Interviewer: What surface of the target does the binder cover?

Designer: The target is a VOC family protein from Alphaproteobacteria, and the binder, a nanobody, covers a helix and the neighbouring strands, a largely hydrophobic patch with some charged residues. Every structure and outcome here is computed by a predictive model rather than measured.

Interviewer: The target sequence is: MGEGTHVAFRVENRAMVHAFHAAGLRAGGKDNGAPGLRPRYGASYYAAFILDPDGINVEAVCYAMEEPSASVDGDAP

The starting nanobody is: DVQLVESGGGLVQAGGSLRLSCAASGFGSSSSAVYWGRQAPGKGREWVSFIIIRIGAEAYASSVKGRFTISRDNAKNTLYLQMNNLKPEDTALYYCAKNNSGFFSYSDISWGQGTQVTVSS

Backbone model:
């Protein structure tokens, strides 16, 4: 049940993404992607993923920018 | 669309306890996260705690871990925050919030109006 299902929710900052991931592991979920940037989804897309016991992929995401390098590169899409 | 109503705030001495309640018209059946945030006078908004409904995961900001406990009652659509060993720096407007679910959907956070907690030393 729930295999291949993906649910996501937005959090305010990267600390909440880390808190989500740690809490998910503690609650018996399985690591499916540690907190970090996911450039394929956007330059500032910062997310973590937990598989719940039913195999559902649960994601927390925030949109935070890493300013110094991103500003230089941001002139080119 | 979702109404969030906080209650349980008040004036309390340092070391004391309060239990905040957040009544909602609905947290949804899946994919929702619900949380408590706070804003102290002259400061930015700070997250406090949240529950990820789907997996029952509970998380806390380091400043409140070990002192605050988040919980919910699905039957009553109510979120709780038990606050123990309160400190003056916990003084803030406390509000509950709900993230709407959906992959890549950027539904805004639904916010409550807040309940004031004041901790005197």
């Amino acid at each position: 049940m729930g295999e291949g299902t993906h649910v996501a929710f937005r959090v305010e900052n990267r600390a909440m993404v880390h808190a989500f991931h740690a809490a998910g592991l503690r609650a018996g979920g399985k690591d499916n992607g540690a907190p970090g940037l996911r450039p394929r989804y956007g330059a500032s897309y910062y997310a973590a993923f937990i598989l719940d016991p039913d195999g559902i992929n649960v994601e927390a995401v925030c949109y935070a920018m890493e300013e110094p390098s991103a500003s230089v590169d941001g002139d080119a899409p | 669309d979702v109404q969030l109503v906080e209650s349980g705030g008040g004036l309390v001495q340092a070391g004391g306890s309060l239990r905040l309640s957040c009544a909602a018209s609905g947290f949804g059946s899946s994919s929702s996260a619900v949380y408590w945030g706070r804003q102290a006078p002259g400061k930015g908004r700070e997250w406090v705690s949240f529950i990820i409904i789907r997996i029952g995961a509970e998380a806390y900001a380091s400043s409140v871990k070990g002192r605050f406990t988040i919980s919910r009652d699905n039957a009553k659509n109510t979120l709780y925050l038990q606050m123990n060993n309160l400190k003056p720096e916990d003084t803030a407007l406390y509000y509950c919030a709900k993230n709407n679910s959906g992959f890549f959907s950027y539904s805004d956070i639904s916010w409550g109006q807040g309940t004031q907690v004041t901790v005197s030393s």

Numbering is sequential along each chain, not by an antibody scheme. Take R54Y, S101D and F104E. In CDR2, R54 forms a salt bridge with target D52 and rests on target I56. In CDR3, S101 grazes target A8 and F104 has no lasting contact. Is binding lost with these edits?

Designer: No, it's predicted to be preserved, and the starting nanobody remains our working design. Y54 lies against target V58, and a salt bridge appears between binder R45 and target E12. These contacts may make up for the lost ion pair.

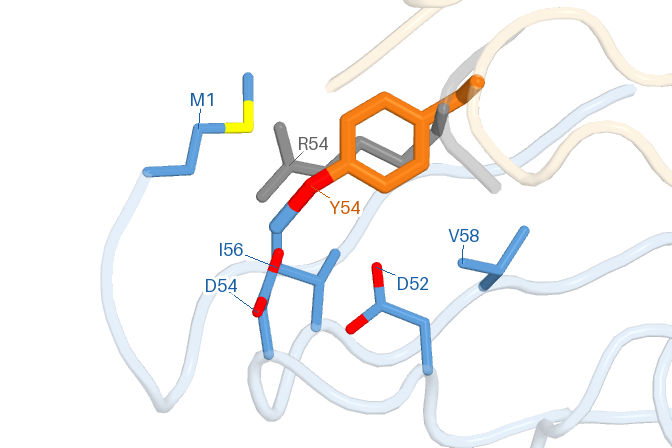
R54Y is shown with the old side chain in gray, the new one in orange, and target residues including D52, I56 and V58 in blue. Throughout, dashed lines are the polar contacts of just the one model drawn; the text counts only contacts that most of the models share.

Interviewer: Framework residue F50 sits against M16, A19 and F20 on the target helix. Does the F50L variant outperform the working design at binding?

Designer: No, they perform alike in the prediction, so F50 stays. The smaller leucine only brushes target M16. The contacts don't explain why losing that packing costs so little.

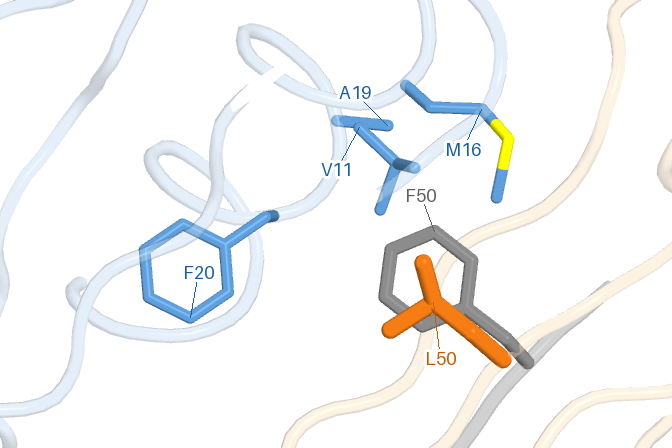
F50L is shown with target V11, M16, A19 and F20.

Interviewer: R54E with S101M replaces the arginine that meets target D52 and I56, and the serine that grazes target A8. Does this variant lose affinity?

Designer: Yes, predicted affinity is lost, and the edits are dropped. The binder can't be placed reliably, so there are no new contacts to read. Glutamate would plausibly repel target D52, but the methionine may share the blame.

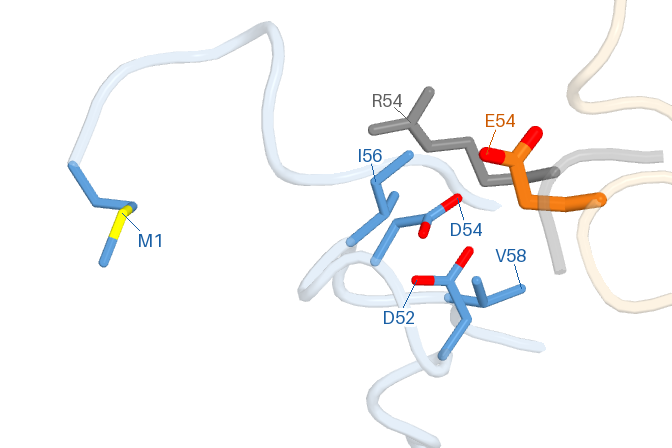
R54E is shown with target D52, D54, I56 and V58.

Interviewer: V34 in CDR1 has no stable target contact, while Y106 in CDR3 leans on target Y63 and hydrogen-bonds to it. In your opinion, do V34A and Y106F push affinity up or down?

Designer: Neither direction, it seems from the prediction, and neither edit is kept. Phenylalanine lacks tyrosine's hydroxyl, and neither F106 nor A34 holds a target contact. That suggests the link to target Y63 contributes little.

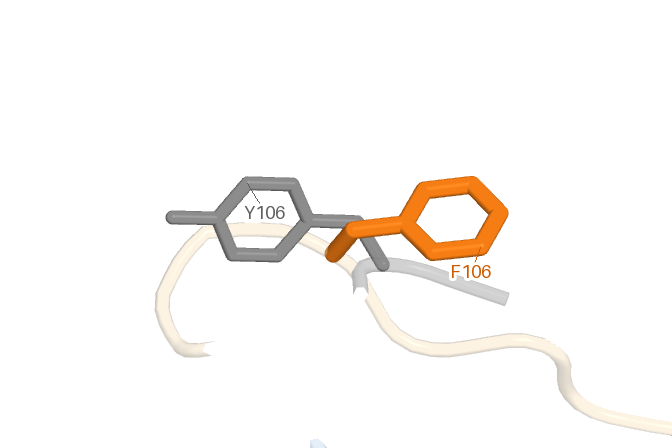
Y106F is shown with the old binder superimposed on the new pose.

Interviewer: Consider S31W, F50Y and A57L. S31 in CDR1 has no regular partner, F50 covers target M16, A19 and F20, and A57 in CDR2 meets target A23. Is binding lost?

Designer: Yes, predicted binding declines, so the working design stands. No trustworthy arrangement of the complex emerges. All three side chains grow, and a hydroxyl at 50 or extra bulk at 57 may fit poorly against the hydrophobic helix, though no single edit can be blamed.

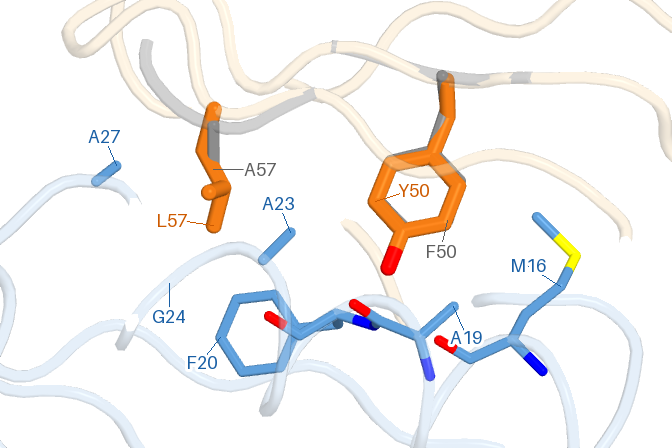
F50Y and A57L are overlaid on the earlier design's pose, beside target M16, A19, F20 and A23.

Interviewer: F104Y, Y106R and I109M all lie in CDR3. Of the old residues, only Y106 has a steady partner, target Y63. Does this variant outperform the working design?

Designer: No, their modelled binding is alike, and nothing carries forward. Y104 reaches target A8 and Y45, and M109 skims target R10. R106 also lies against R10, bringing two positive charges together, which may cancel any benefit of the added packing.

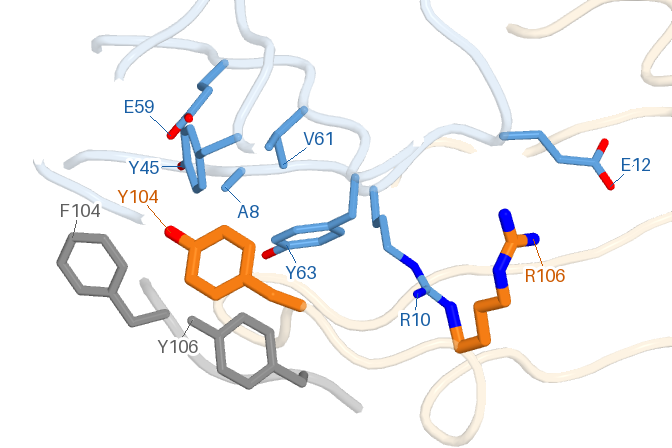
F104Y and Y106R are shown near target A8, R10, Y45 and Y63, with the old binder overlaid on the new pose.

Interviewer: S31R and S101T replace a serine with no regular partner and the one grazing target A8. Does this variant lose affinity?

Designer: No, computed affinity is preserved, and both serines stay. R31 just reaches target V7, T101 has no lasting contact, and binder W47 and F50 lose their packing against target A19. The interface apparently tolerates that loosening.

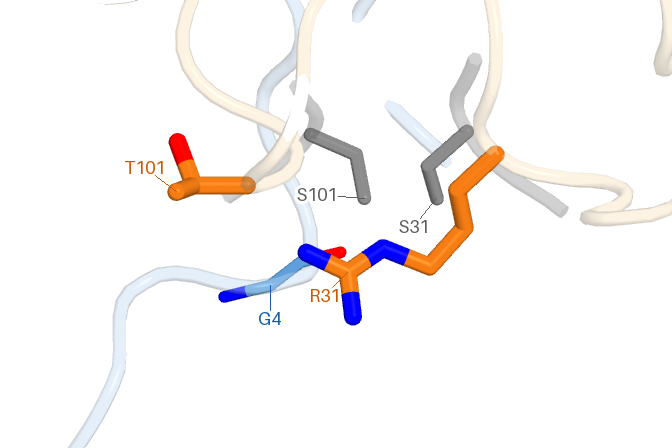
S101T and S31R are shown with target G4, with the old binder overlaid on the new pose.

Interviewer: N99 in CDR3 rests against F9 on a target strand. Would you expect N99Q to push affinity up or down?

Designer: Up, by the prediction, and this becomes the working design. Q99 keeps the F9 contact, adds packing against target R10 and hydrogen-bonds to its backbone. Binder S101 also settles against F9. Glutamine offers the same amide on a chain one carbon longer, so the extra reach probably explains the gain.

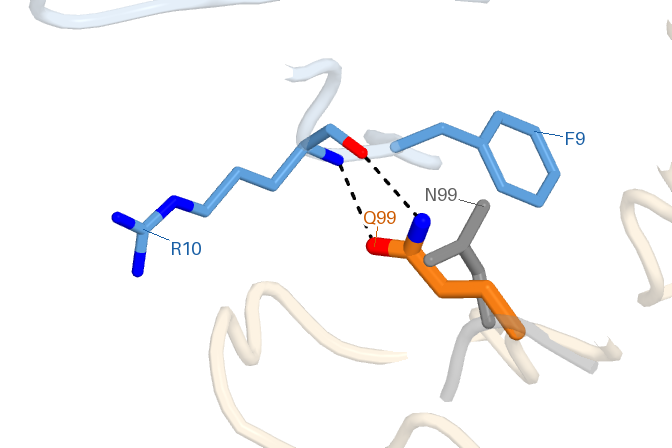
N99Q is shown with target F9 and R10.

Interviewer: I55 in CDR2 touches target D52. Y106 now lies against target R10 and Y63, still hydrogen-bonding to the latter. Is binding lost with I55L and Y106P?

Designer: No, predicted binding is gained, and both edits join the working design. L55 nestles among target F20, I50, D52 and V58, while P106 holds no steady contact. Leucine branches farther from the backbone than isoleucine, which may let it fill the hydrophobic space between helix and strands. Proline could also help by stiffening CDR3, so the credit can't be divided.

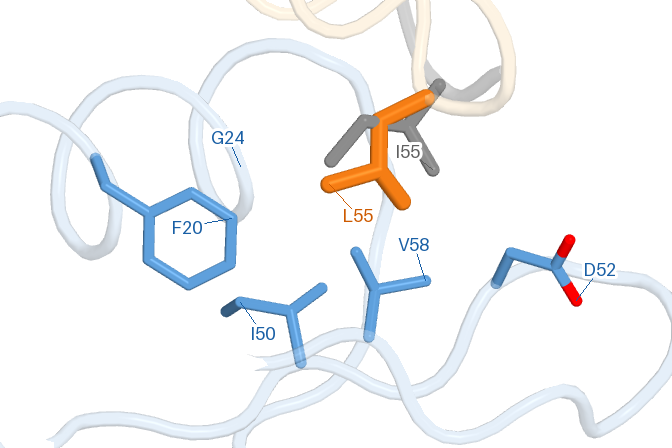
I55L is shown with target F20, I50, D52 and V58.

Interviewer: Now take L55I, S101D and F103S. L55 has the contacts you just described. S101 lies against target V7 and F9 and hydrogen-bonds to the backbone of target A8, and F103 rests on target H6. Does this variant outperform the working design?

Designer: No, it's predicted to underperform by a wide margin and is discarded. I55 keeps target D52 and V58 but misses F20 and I50, and neither D101 nor S103 engages the target. This fits the idea that leucine's shape matters, although the lost CDR3 contacts could matter too.

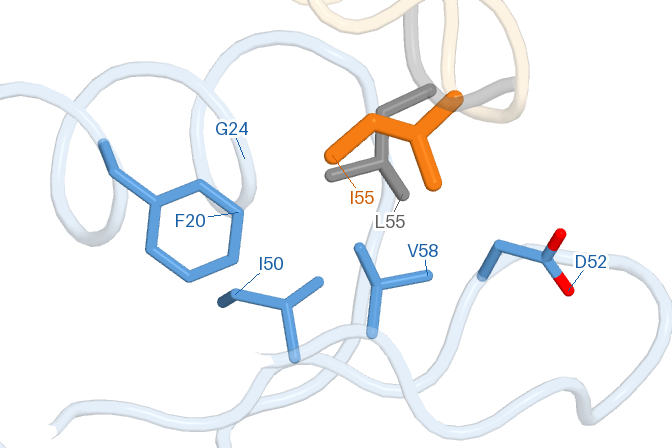
L55I is shown with target F20, I50, D52 and V58.

Interviewer: G56 in CDR2 lightly touches A27 on the target helix. Does the G56W variant lose affinity?

Designer: Yes, a great deal of predicted affinity is lost, so glycine stays. Tryptophan still only brushes A27. Meanwhile binder R54 parts from target V58, L55 parts from target F20, and Q99 loses its hydrogen bond to the target R10 backbone. Glycine's small size or backbone freedom probably lets CDR2 seat itself, with consequences across the interface.

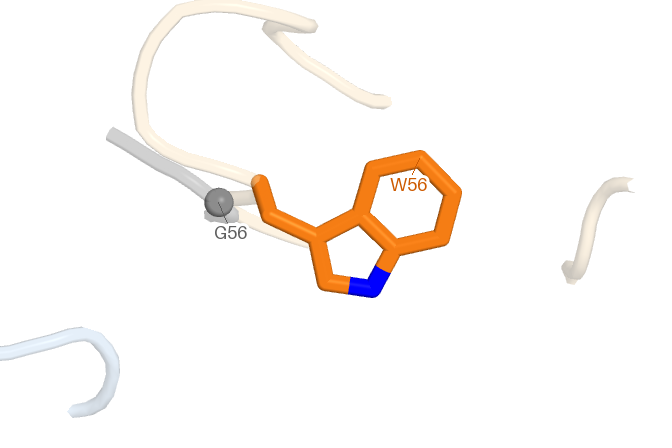
G56W is shown in close-up.

Interviewer: G56M with A59I changes that same glycine beside target A27, plus a CDR2 alanine resting on target A19. Do you think affinity goes up or down?

Designer: Down, and sharply, in the prediction, so neither edit is kept. M56 hardly engages A27. I59 touches target A19 and F20, but binder F50 loses F20, and binder E58 loses its backbone hydrogen bond to target R26. Replacing the glycine may again unsettle the loop, and isoleucine may crowd F50.

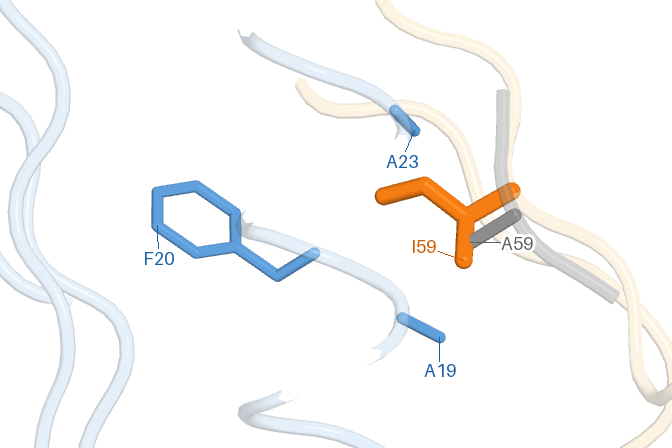
A59I is shown with target A19, F20 and A23.

Interviewer: In CDR3, N100 skims target F9, and G102 shares a backbone-to-backbone hydrogen bond with target A8. Is binding lost with N100Y and G102V?

Designer: No, it's expected to be preserved, and the working design is unchanged. Y100 still only skims F9, and V102 has no stable contact. That backbone bond seems dispensable, at least alongside this tyrosine.

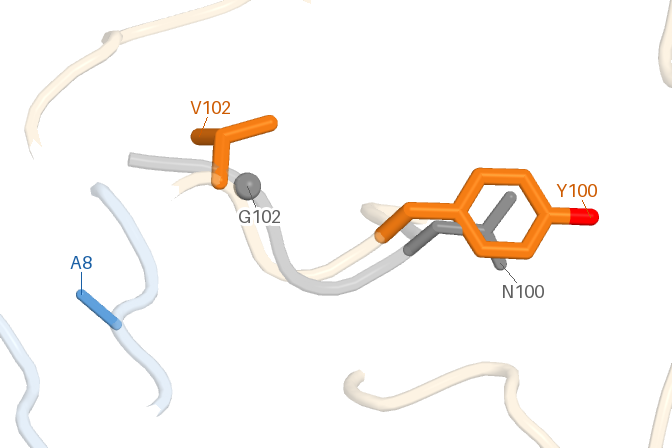
G102V and N100Y are shown with target A8.

Interviewer: Consider A33M, S101G and F103S. A33 in CDR1 touches target F9, S101 engages target V7, A8 and F9, and F103 rests on target H6. Does this variant outperform the working design at binding?

Designer: Yes, it's predicted to outperform, and all three edits carry forward. M33 keeps F9 and extends to target V11. G101 only brushes the strand, and S103 has no lasting partner. Methionine's long, flexible, nonpolar side chain may fill space that alanine leaves empty, but the CDR3 edits could also help by letting that loop relax.

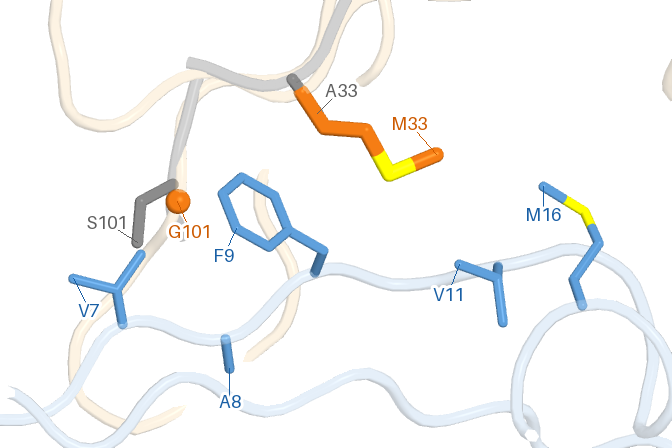
S101G and A33M are shown with target V7, A8, F9, V11 and M16.

Interviewer: Binder N100 still makes only glancing contact with target F9. Does the N100D variant lose affinity?

Designer: No, modelled affinity is preserved, and asparagine stays. D100 lightly touches target A8 and F9. The position seems peripheral enough to accept a negative charge, much as it accepts tyrosine.

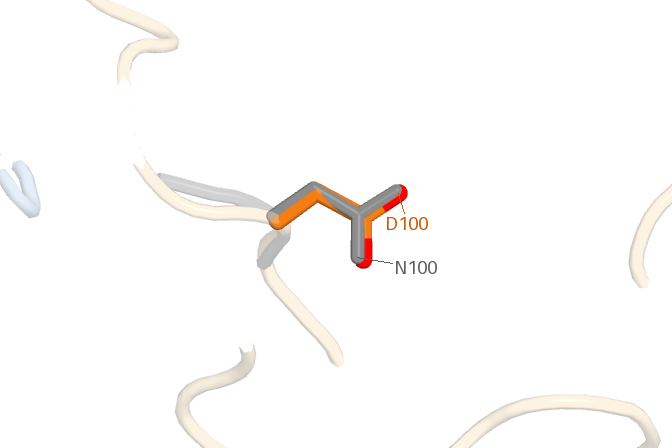
N100D is shown in close-up.

Interviewer: S103 in CDR3 has no regular target contact. What's your view on whether S103G pushes affinity up or down?

Designer: Neither direction, according to the prediction, so serine is retained. G103 forms a backbone-to-backbone hydrogen bond with target A8, and binder F104 comes to rest on target H6. The cost of ordering a more flexible loop may offset those contacts.

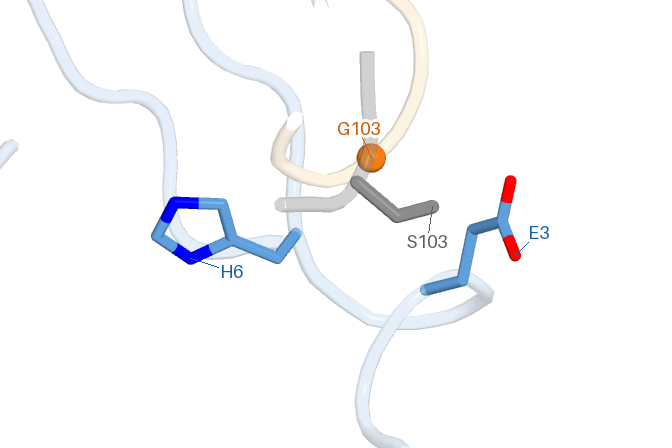
S103G is shown with target E3 and H6.

Interviewer: Which design comes out best overall?

Designer: The one carrying A33M, I55L, N99Q, S101G, F103S and Y106P. Its predicted binding is far better than that of the starting nanobody, with moderate confidence in the modelled interface. Its sequence is: DVQLVESGGGLVQAGGSLRLSCAASGFGSSSSMVYWGRQAPGKGREWVSFIIIRLGAEAYASSVKGRFTISRDNAKNTLYLQMNNLKPEDTALYYCAKQNGGSFSPSDISWGQGTQVTVSS

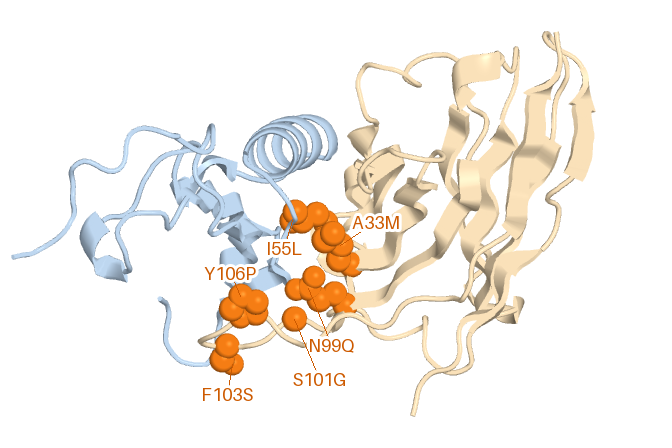
The whole final complex is shown with the target in pale blue, the binder in pale orange and the side chains that differ from the start as orange spheres.

Interviewer: So what does this target want from a binder?

Designer: The predictions favor close hydrophobic cover of its helix and strands. Binder W47 and F50 lie over target M16 and A19, with F50 also reaching F20, although leucine is tolerated at 50. Small alanines at 57 and 59 sit against the helix, and I52 spans target F9 and F20. Along the strand, they favor glutamine at 99, whose amide reaches the target R10 backbone, the only gain traced to a single edit. They also favor designs with leucine at 55, reaching target F20 and I50, and methionine at 33, reaching target V11, though each arrives with other edits.

Interviewer: And what should a binder avoid?

Designer: Above all, the predictions disfavor a bulky replacement for G56. Combined edits also argue for caution with an acid at 54 beside target D52, where arginine or tyrosine serves, with a return to isoleucine at 55, and with larger side chains at 50, 57 and 59. Much of CDR3 beyond Q99 is more forgiving, and adding contacts there doesn't necessarily raise predicted affinity.